# A helical minibinder for actin-related protein 3

The binder covers a largely hydrophobic surface of actin-related protein 3 from Polyneoptera, formed by several strands, their neighbouring loops and a helix. It is 63 residues long and meets this surface with two helices joined by a loop. Every structure and outcome here is computed, so none reflects a binding measurement.

Target sequence: MSHTFNPSPPVIIDVGTGYTKMGYSNNTRPNYIIPTIHSAKDYSKVSASQLLGTEDLDFFIGQEGIDKAPLYTPINIMKAGQCENWDAMEQFWEHCFFRYLRCEPEDHAVPLTEPPLNSPDNRGYTAEIMFETFNVPYLYIGMQAMLAIAASWGAGKKKGR

Starting binder: SKEEAIRASYERAMEDLFDAIVQTAEDNGGDGELTDDQEWSFIRQWAIIPWNFTLSLEAARAQ

In silico complex, binder last:
């Protein structure tokens, strides 16, 4: 009685240091390509009159967030392929799912890329957020490492295998 | 067994994907850098192959 499987195609979120590509696995091109940016409202840089006229949202992601400077302070979520702020990363994923893809994460398998040198702790944080906050049914992590290894082997073939 | 065959097929698909990435990097020359379109295409296959494996296992277990 208990188990159902979801036939919906996987949803891809490829978080890169500069840009994030996202879309459905059956699309030949990404549905969205946005900067990997989280922009939180900075109340220390906002006058009282500006607070009265500011946006309701506590944060934005991507180009929207960049466009809202200086009231919203953009930060790079990733540095050298590593996530540096997991609260910001969770909020970034939230907007990827609900503001951009506009999907229900619990209805899709979510293959996520990770940097080649990702730590077990970072993988654990990723899994916790995806399973606990977004209720994804299936998660697969690791494509960045395979791409890096394969590209290195391909480059080396010119010099002899 | 059915599950062994499904796992072997999955492993073969992942090996074929890896070989395709290697070949594409070789064909591109230089440092083997992939174009954005090539990367997306490989990411799609990487997303689909484990999903098809999961579906195949679920189907086999329902029998």
């Amino acid at each position: 009685m208990s188990h159902t499987f979801n036939p919906s195609p996987p949803v891809i979120i490829d978080v890169g240091t500069g840009y994030t590509k996202m879309g459905y696995s059956n699309n030949t091109r990404p549905n969205y390509i946005i900067p990997t940016i989280h922009s939180a409202k900075d109340y220390s840089k906002v006058s009282a009159s500006q607070l009265l006229g500011t946006e309701d949202l506590d944060f934005f992601i991507g180009q929207e967030g960049i466009d809202k400077a200086p009231l919203y302070t953009p930060i790079n979520i990733m540095k050298a392929g590593q996530c540096e702020n997991w609260d910001a990363m969770e909020q970034f994923w939230e907007h990827c799912f609900f503001r951009y893809l506009r999907c229900e994460p619990e209805d899709h398998a979510v293959p996520l890329t990770e940097p080649p040198l990702n730590s077990p702790d970072n993988r654990g944080y990723t899994a916790e957020i995806m399973f606990e906050t977004f209720n994804v049914p299936y998660l697969y992590i690791g494509m960045q490492a395979m791409l890096a290894i394969a590209a290195s082997w391909g480059a080396g073939k010119k010099k002899g295998r | 067994s059915k599950e062994e065959a499904i796992r072997a097929s999955y492993e073969r698909a992942m090996e074929d994907l890896f070989d395709a990435i290697v070949q594409t990097a070789e064909d591109n020359g230089g440092d083997g850098e992939l174009t954005d379109d090539q990367e997306w295409s490989f990411i799609r296959q990487w997303a689909i192959i484990p999903w098809n494996f999961t579906l195949s296992l679920e189907a086999a277990r329902a029998q």

Mutations are always in the binder, and each variant is built on and compared with the current lead, initially the starting design.

## 1. Phe18Tyr and Ala25Thr

In the first helix, Phe18 lies against target Met146, Ile149, Ala150 and Trp153, while Ala25 meets target Ala151. With both mutations, predicted binding is preserved, and the lead stays.

Tyr18 keeps only Met146, Thr25 shifts to Ala150, and binder Val22 and Glu26 lose target Trp153 and Gly154, respectively. This region appears to tolerate some repacking.

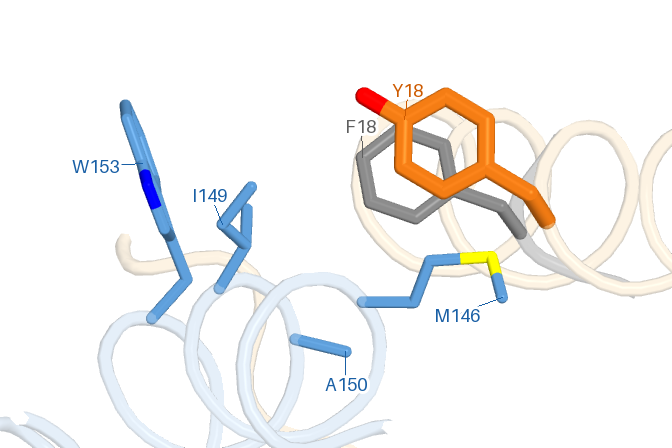
Phe18Tyr beside target Met146, Ile149, Ala150 and Trp153, with the old side chain gray, the new one orange and target residues blue. These views use one predicted model apiece and draw its polar contacts as dashes; the text counts only contacts that most of the models share.

## 2. Gln23Tyr

Gln23, in the first helix, has no steady target partner. Predicted affinity is retained from the current lead, and the mutation is not adopted.

Tyr23 finds no partner either, which probably explains the tie. Elsewhere, binder Glu58 picks up target Phe5.

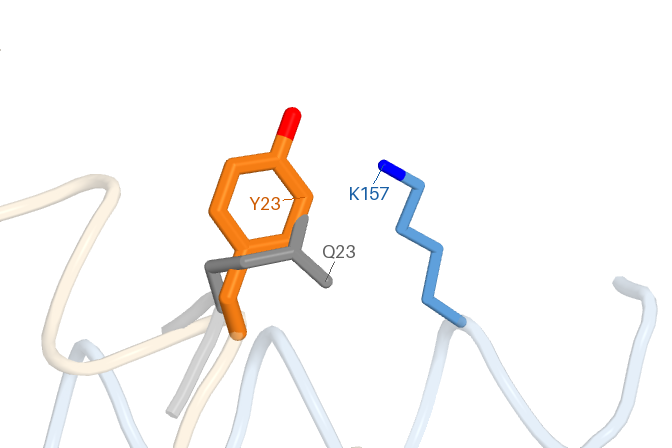
Gln23Tyr with target Lys157.

## 3. Leu17Met

Leu17, also in the first helix, rests against target Met146. Checked in silico, the mutation looks like a wash, so leucine stays.

Met17 keeps the same partner, suggesting that either hydrophobic side chain serves here.

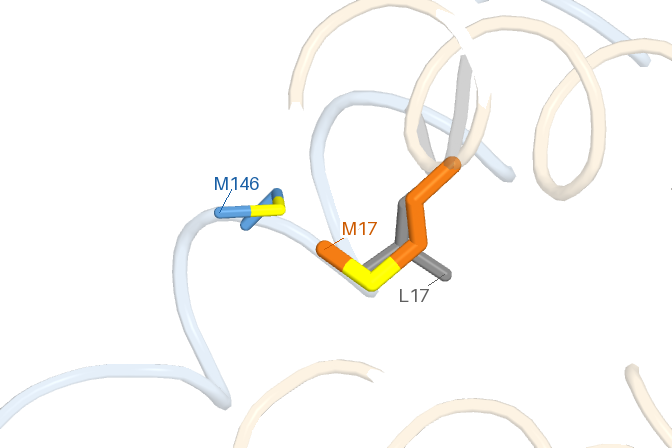
Leu17Met beside target Met146.

## 4. Ile43Ser and Trp51Leu

In the second helix, Ile43 contacts target Ile12, Asp14 and Leu147, and Trp51 covers target Pro7, Pro10 and Ala109. The double mutant's predicted binding is greatly diminished, and it is dropped.

The binder can no longer be placed reliably. Both mutations remove nonpolar bulk, and a small polar serine plausibly suits the Ile12 and Leu147 surface poorly, but their effects cannot be separated.

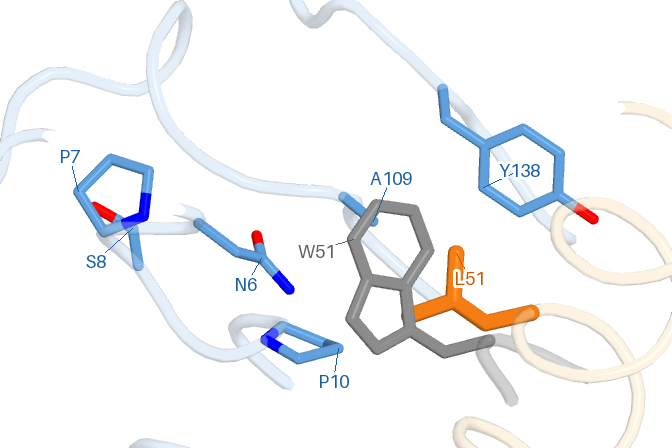
Trp51Leu with target Asn6, Pro7, Ser8, Pro10, Ala109 and Tyr138.

## 5. Gly32Ala

Gly32, in the binder's loop, only grazes target Ala151 and Ala155. Modelled affinity holds at about the level of the current lead, which is kept.

Ala32 just brushes Ala155, so the added methyl group seems to find little to bury.

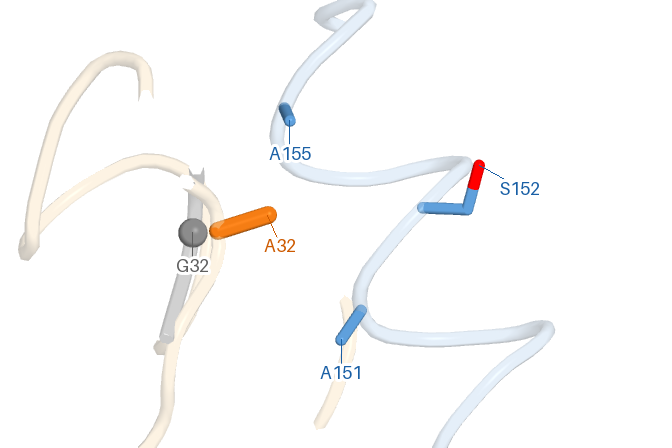
Gly32Ala near target Ala151, Ser152 and Ala155.

## 6. Lys2Glu

Lys2, at the start of the first helix, makes no lasting target contact. In silico, this looks like a binder upgrade, and it becomes the current lead.

Glu2 is also off the interface, so contacts do not explain the gain. A negative charge near a helix's amino terminus can stabilize it, which may contribute.

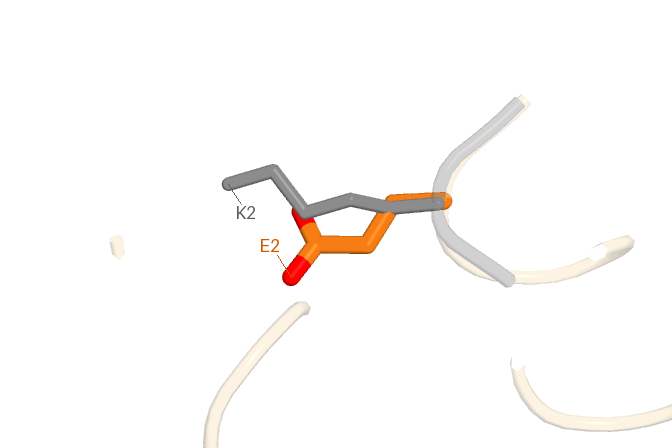
Lys2Glu, with no target residue close enough to draw.

## 7. Glu58Ser

Glu58, late in the second helix, hydrogen-bonds to target Tyr138. The mutant's predicted binding is diminished, so glutamate stays.

Ser58 has no steady partner, although binder Trp46 gains target Met146. Serine is probably too short to reach the tyrosine.

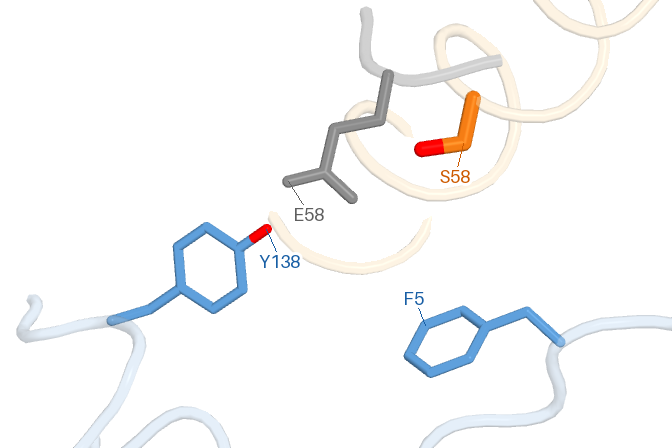
Glu58Ser with target Phe5 and Tyr138.

## 8. Ala47Leu and Ile48Glu

Midway along the second helix, Ala47 sits against target Ile12 and Pro111, and Ile48 touches target Ser25. Predicted affinity falls far below that of the current lead, and the pair is discarded.

No dependable binding arrangement emerges. Leucine may overfill a space suited to alanine, or glutamate may place a charge badly; either or both could be responsible.

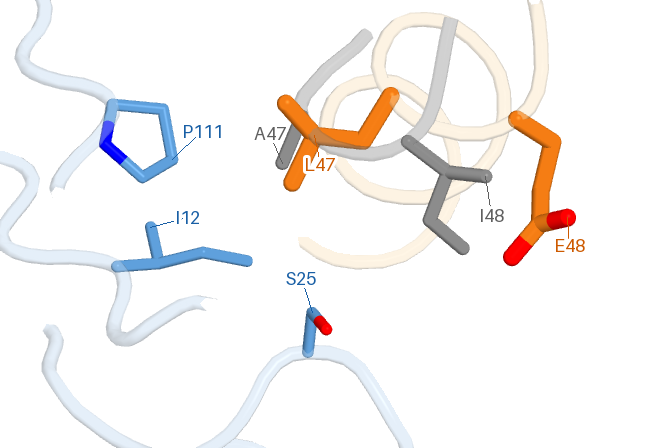
Ala47Leu and Ile48Glu with target Ile12, Ser25 and Pro111.

## 9. Glu26Thr and Trp51Val

Glu26, late in the first helix, leans on target Gly154, while Trp51 covers target Pro7, Pro10 and Ala109. Computationally, the pair looks like an upgrade, and both mutations enter the current lead.

Thr26 keeps Gly154 and adds a hydrogen bond to its backbone, while Val51 contacts target Tyr140 instead of the proline patch. Binder Leu17, Arg44 and Glu58 gain close contact with target Met143, Ser25 and Tyr138, respectively. The hydrogen bond may help, but this variant cannot apportion the credit.

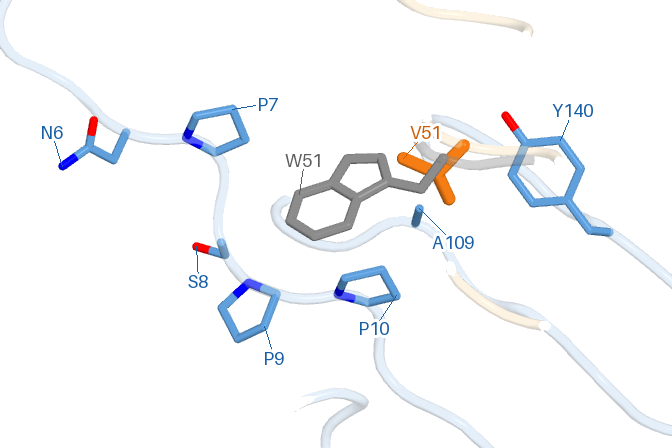
Trp51Val with target Asn6, Pro7, Ser8, Pro9, Pro10, Ala109 and Tyr140.

## 10. Val51Trp

Val51 touches target Tyr140, and this mutation restores tryptophan while keeping Thr26. Predicted binding is diminished, so valine stays.

Trp51 reaches target Pro7, Pro10, Ala109 and Tyr138, but binder Leu17 loses Met143 and Glu58 no longer nestles against Tyr138. In this background, the large ring may cost fit elsewhere.

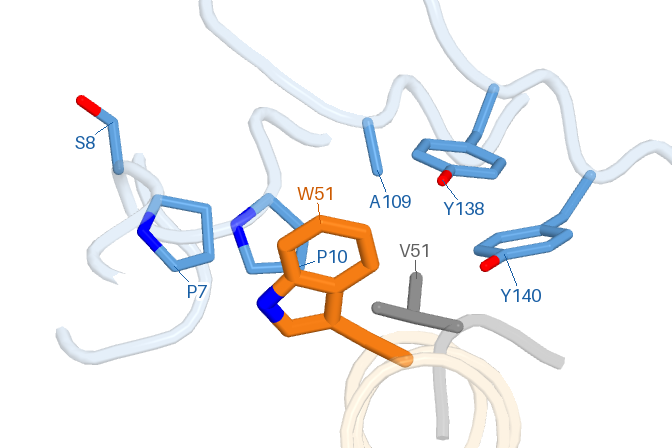
Val51Trp with target Pro7, Ser8, Pro10, Ala109, Tyr138 and Tyr140.

## 11. Glu58Ser

Glu58 now both hydrogen-bonds to target Tyr138 and lies against it. Computed affinity drops sharply versus the current lead, and glutamate is kept.

Ser58 again has no steady partner, and binder Leu17 loses target Met143. The penalty exceeds that in variant 7, perhaps because glutamate now contributes packing too.

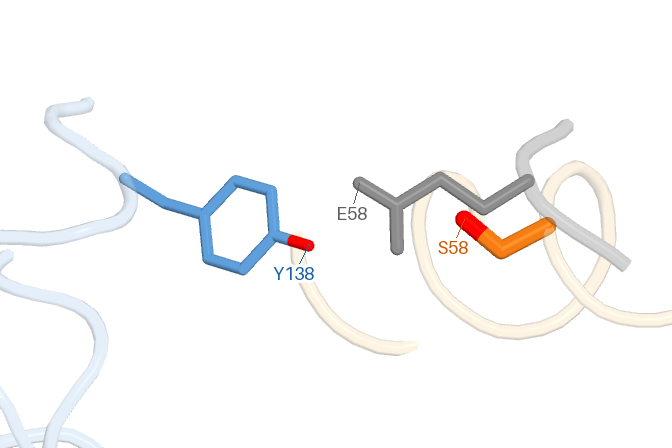
Glu58Ser beside target Tyr138.

## 12. Asp31Leu

Asp31, in the binder's loop, only skims target Ala151 and Ala155. In silico, the mutation looks like a major downgrade and is rejected.

Leu31 brushes target Ala150 and Trp153 instead, while binder Leu17 and Ile43 lose target Met143 and Thr113, respectively. Aspartate may help shape the loop, since its own faint contacts hardly explain the loss.

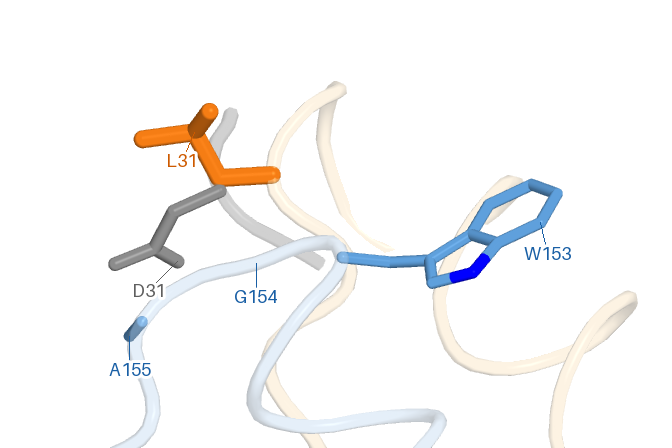
Asp31Leu with target Trp153, Gly154 and Ala155, the old binder laid onto the new pose.

## 13. Asp31Tyr

The same Asp31, at the fringe of target Ala151 and Ala155, becomes aromatic. The mutant's modelled binding is diminished, and aspartate stays.

Tyr31 settles against Ala155, but binder Ala25 loses Ala151 and Thr26 loses its hydrogen bond to the target's Gly154 backbone. As with leucine, a bulkier loop residue seems to disturb contacts elsewhere.

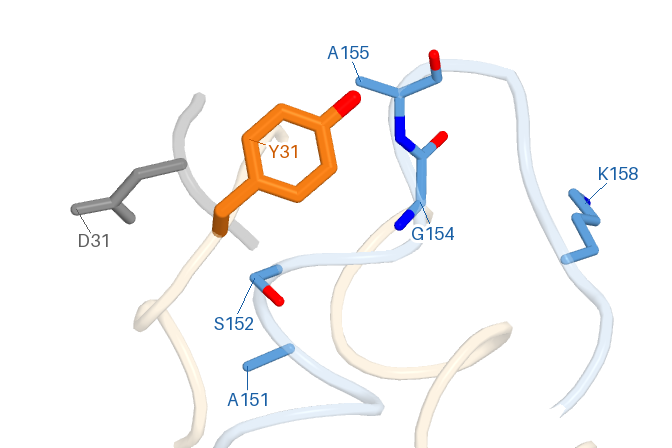
Asp31Tyr with target Ala151, Ser152, Gly154, Ala155 and Lys158.

## 14. Leu17Ser

Leu17 now lies against target Met143 and Met146. Predicted affinity is far lower than the current lead's, so leucine remains.

Ser17 holds neither methionine. Binder Phe18, Ile43 and Trp46 lose target Ile149, Thr113 and Pro111, respectively, although Trp46 gains Met146 and Val51 gains Pro10. Since methionine was tolerated, this position probably needs a sizeable hydrophobic side chain.

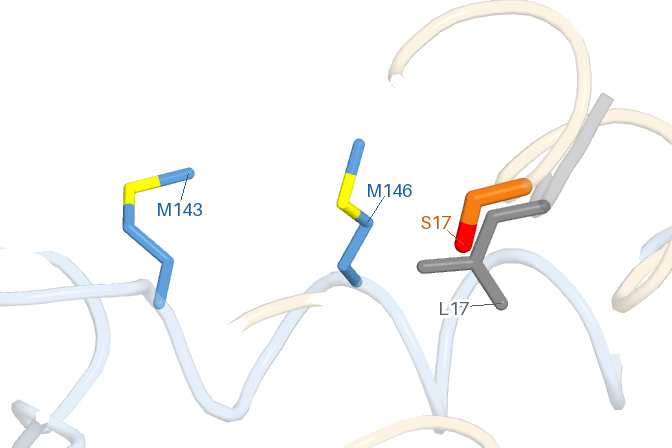
Leu17Ser beside target Met143 and Met146.

## 15. Pro50Glu

Pro50, within the second helix, contacts target Tyr140. Checked in silico, the mutation looks like an upgrade and joins the current lead.

Glu50 keeps Tyr140, and binder Val51 gains target Pro10. Proline cannot donate a backbone hydrogen bond, so replacing it may give a more regular helix.

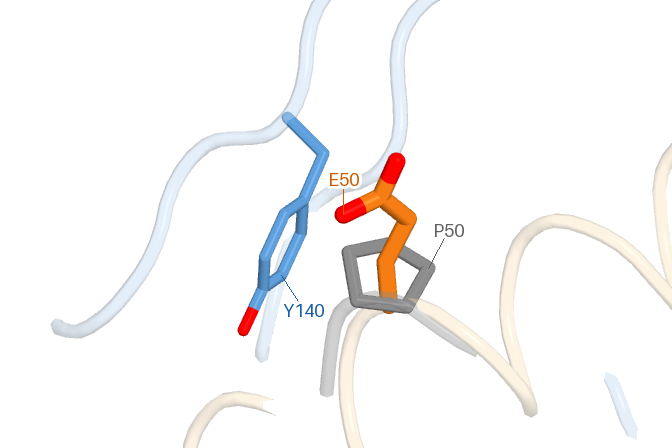
Pro50Glu beside target Tyr140.

## 16. Val51Trp

Val51, now next to Glu50, touches target Pro10 and Tyr140. The mutant's predicted binding is enhanced, and it becomes the current lead.

Trp51 covers target Pro10, Ala109 and Tyr138, while binder Arg44 loses its side-on contact with target Ser25. The same mutation hurt in variant 10, and the backgrounds differ only at position 50. Replacing proline may let the helix seat the ring without disturbing other contacts.

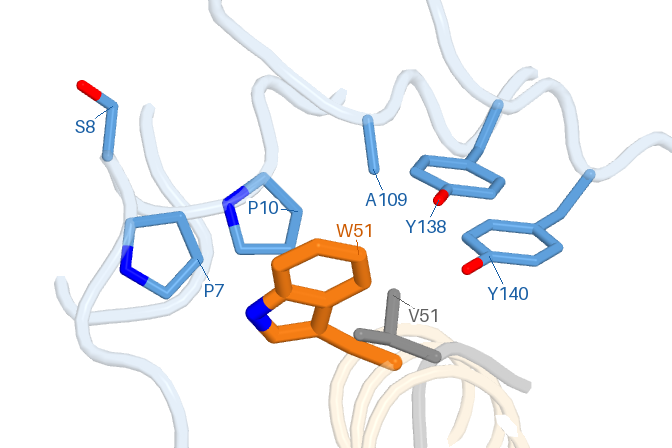
Val51Trp with target Pro7, Ser8, Pro10, Ala109, Tyr138 and Tyr140.

## The resulting design

Variant 16 is the best overall, with a confidently modelled interface and predicted binding far better than the start. It carries Lys2Glu, Glu26Thr and Pro50Glu, with the original tryptophan back at position 51.

Final binder: SEEEAIRASYERAMEDLFDAIVQTATDNGGDGELTDDQEWSFIRQWAIIEWNFTLSLEAARAQ

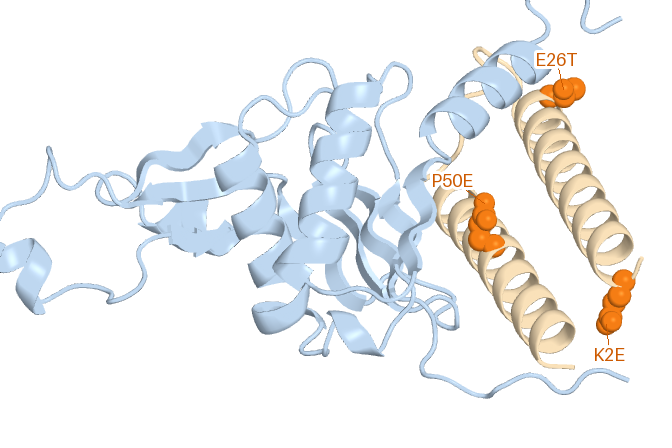
The final complex, with the target pale blue, the binder pale orange and side chains that differ from the start as orange spheres.

## What this target wants

The predictions favor a hydrophobic face against the target's helix: leucine or methionine at binder position 17, backed by Phe18, Ile21 and Val22. On the second helix, Trp40, Ile43, Trp46 and small Ala47 cover the target's strands around Ile12 and Pro111, although none was tested alone.

Polar contacts frame this core. Binder Asp36 and Glu39 pair with target Lys21, and Asp37 with target Arg29, while binder Thr26, Trp40 and Arg44 hydrogen-bond to the target's backbone. The models favor glutamate at 58 for reaching target Tyr138, and also at positions 2 and 50. At 51, they prefer tryptophan after Glu50 but valine after Pro50.

The predictions argue against serine at 17 or 58, leucine or tyrosine in place of Asp31, and the pairs Ile43Ser with Trp51Leu and Ala47Leu with Ile48Glu.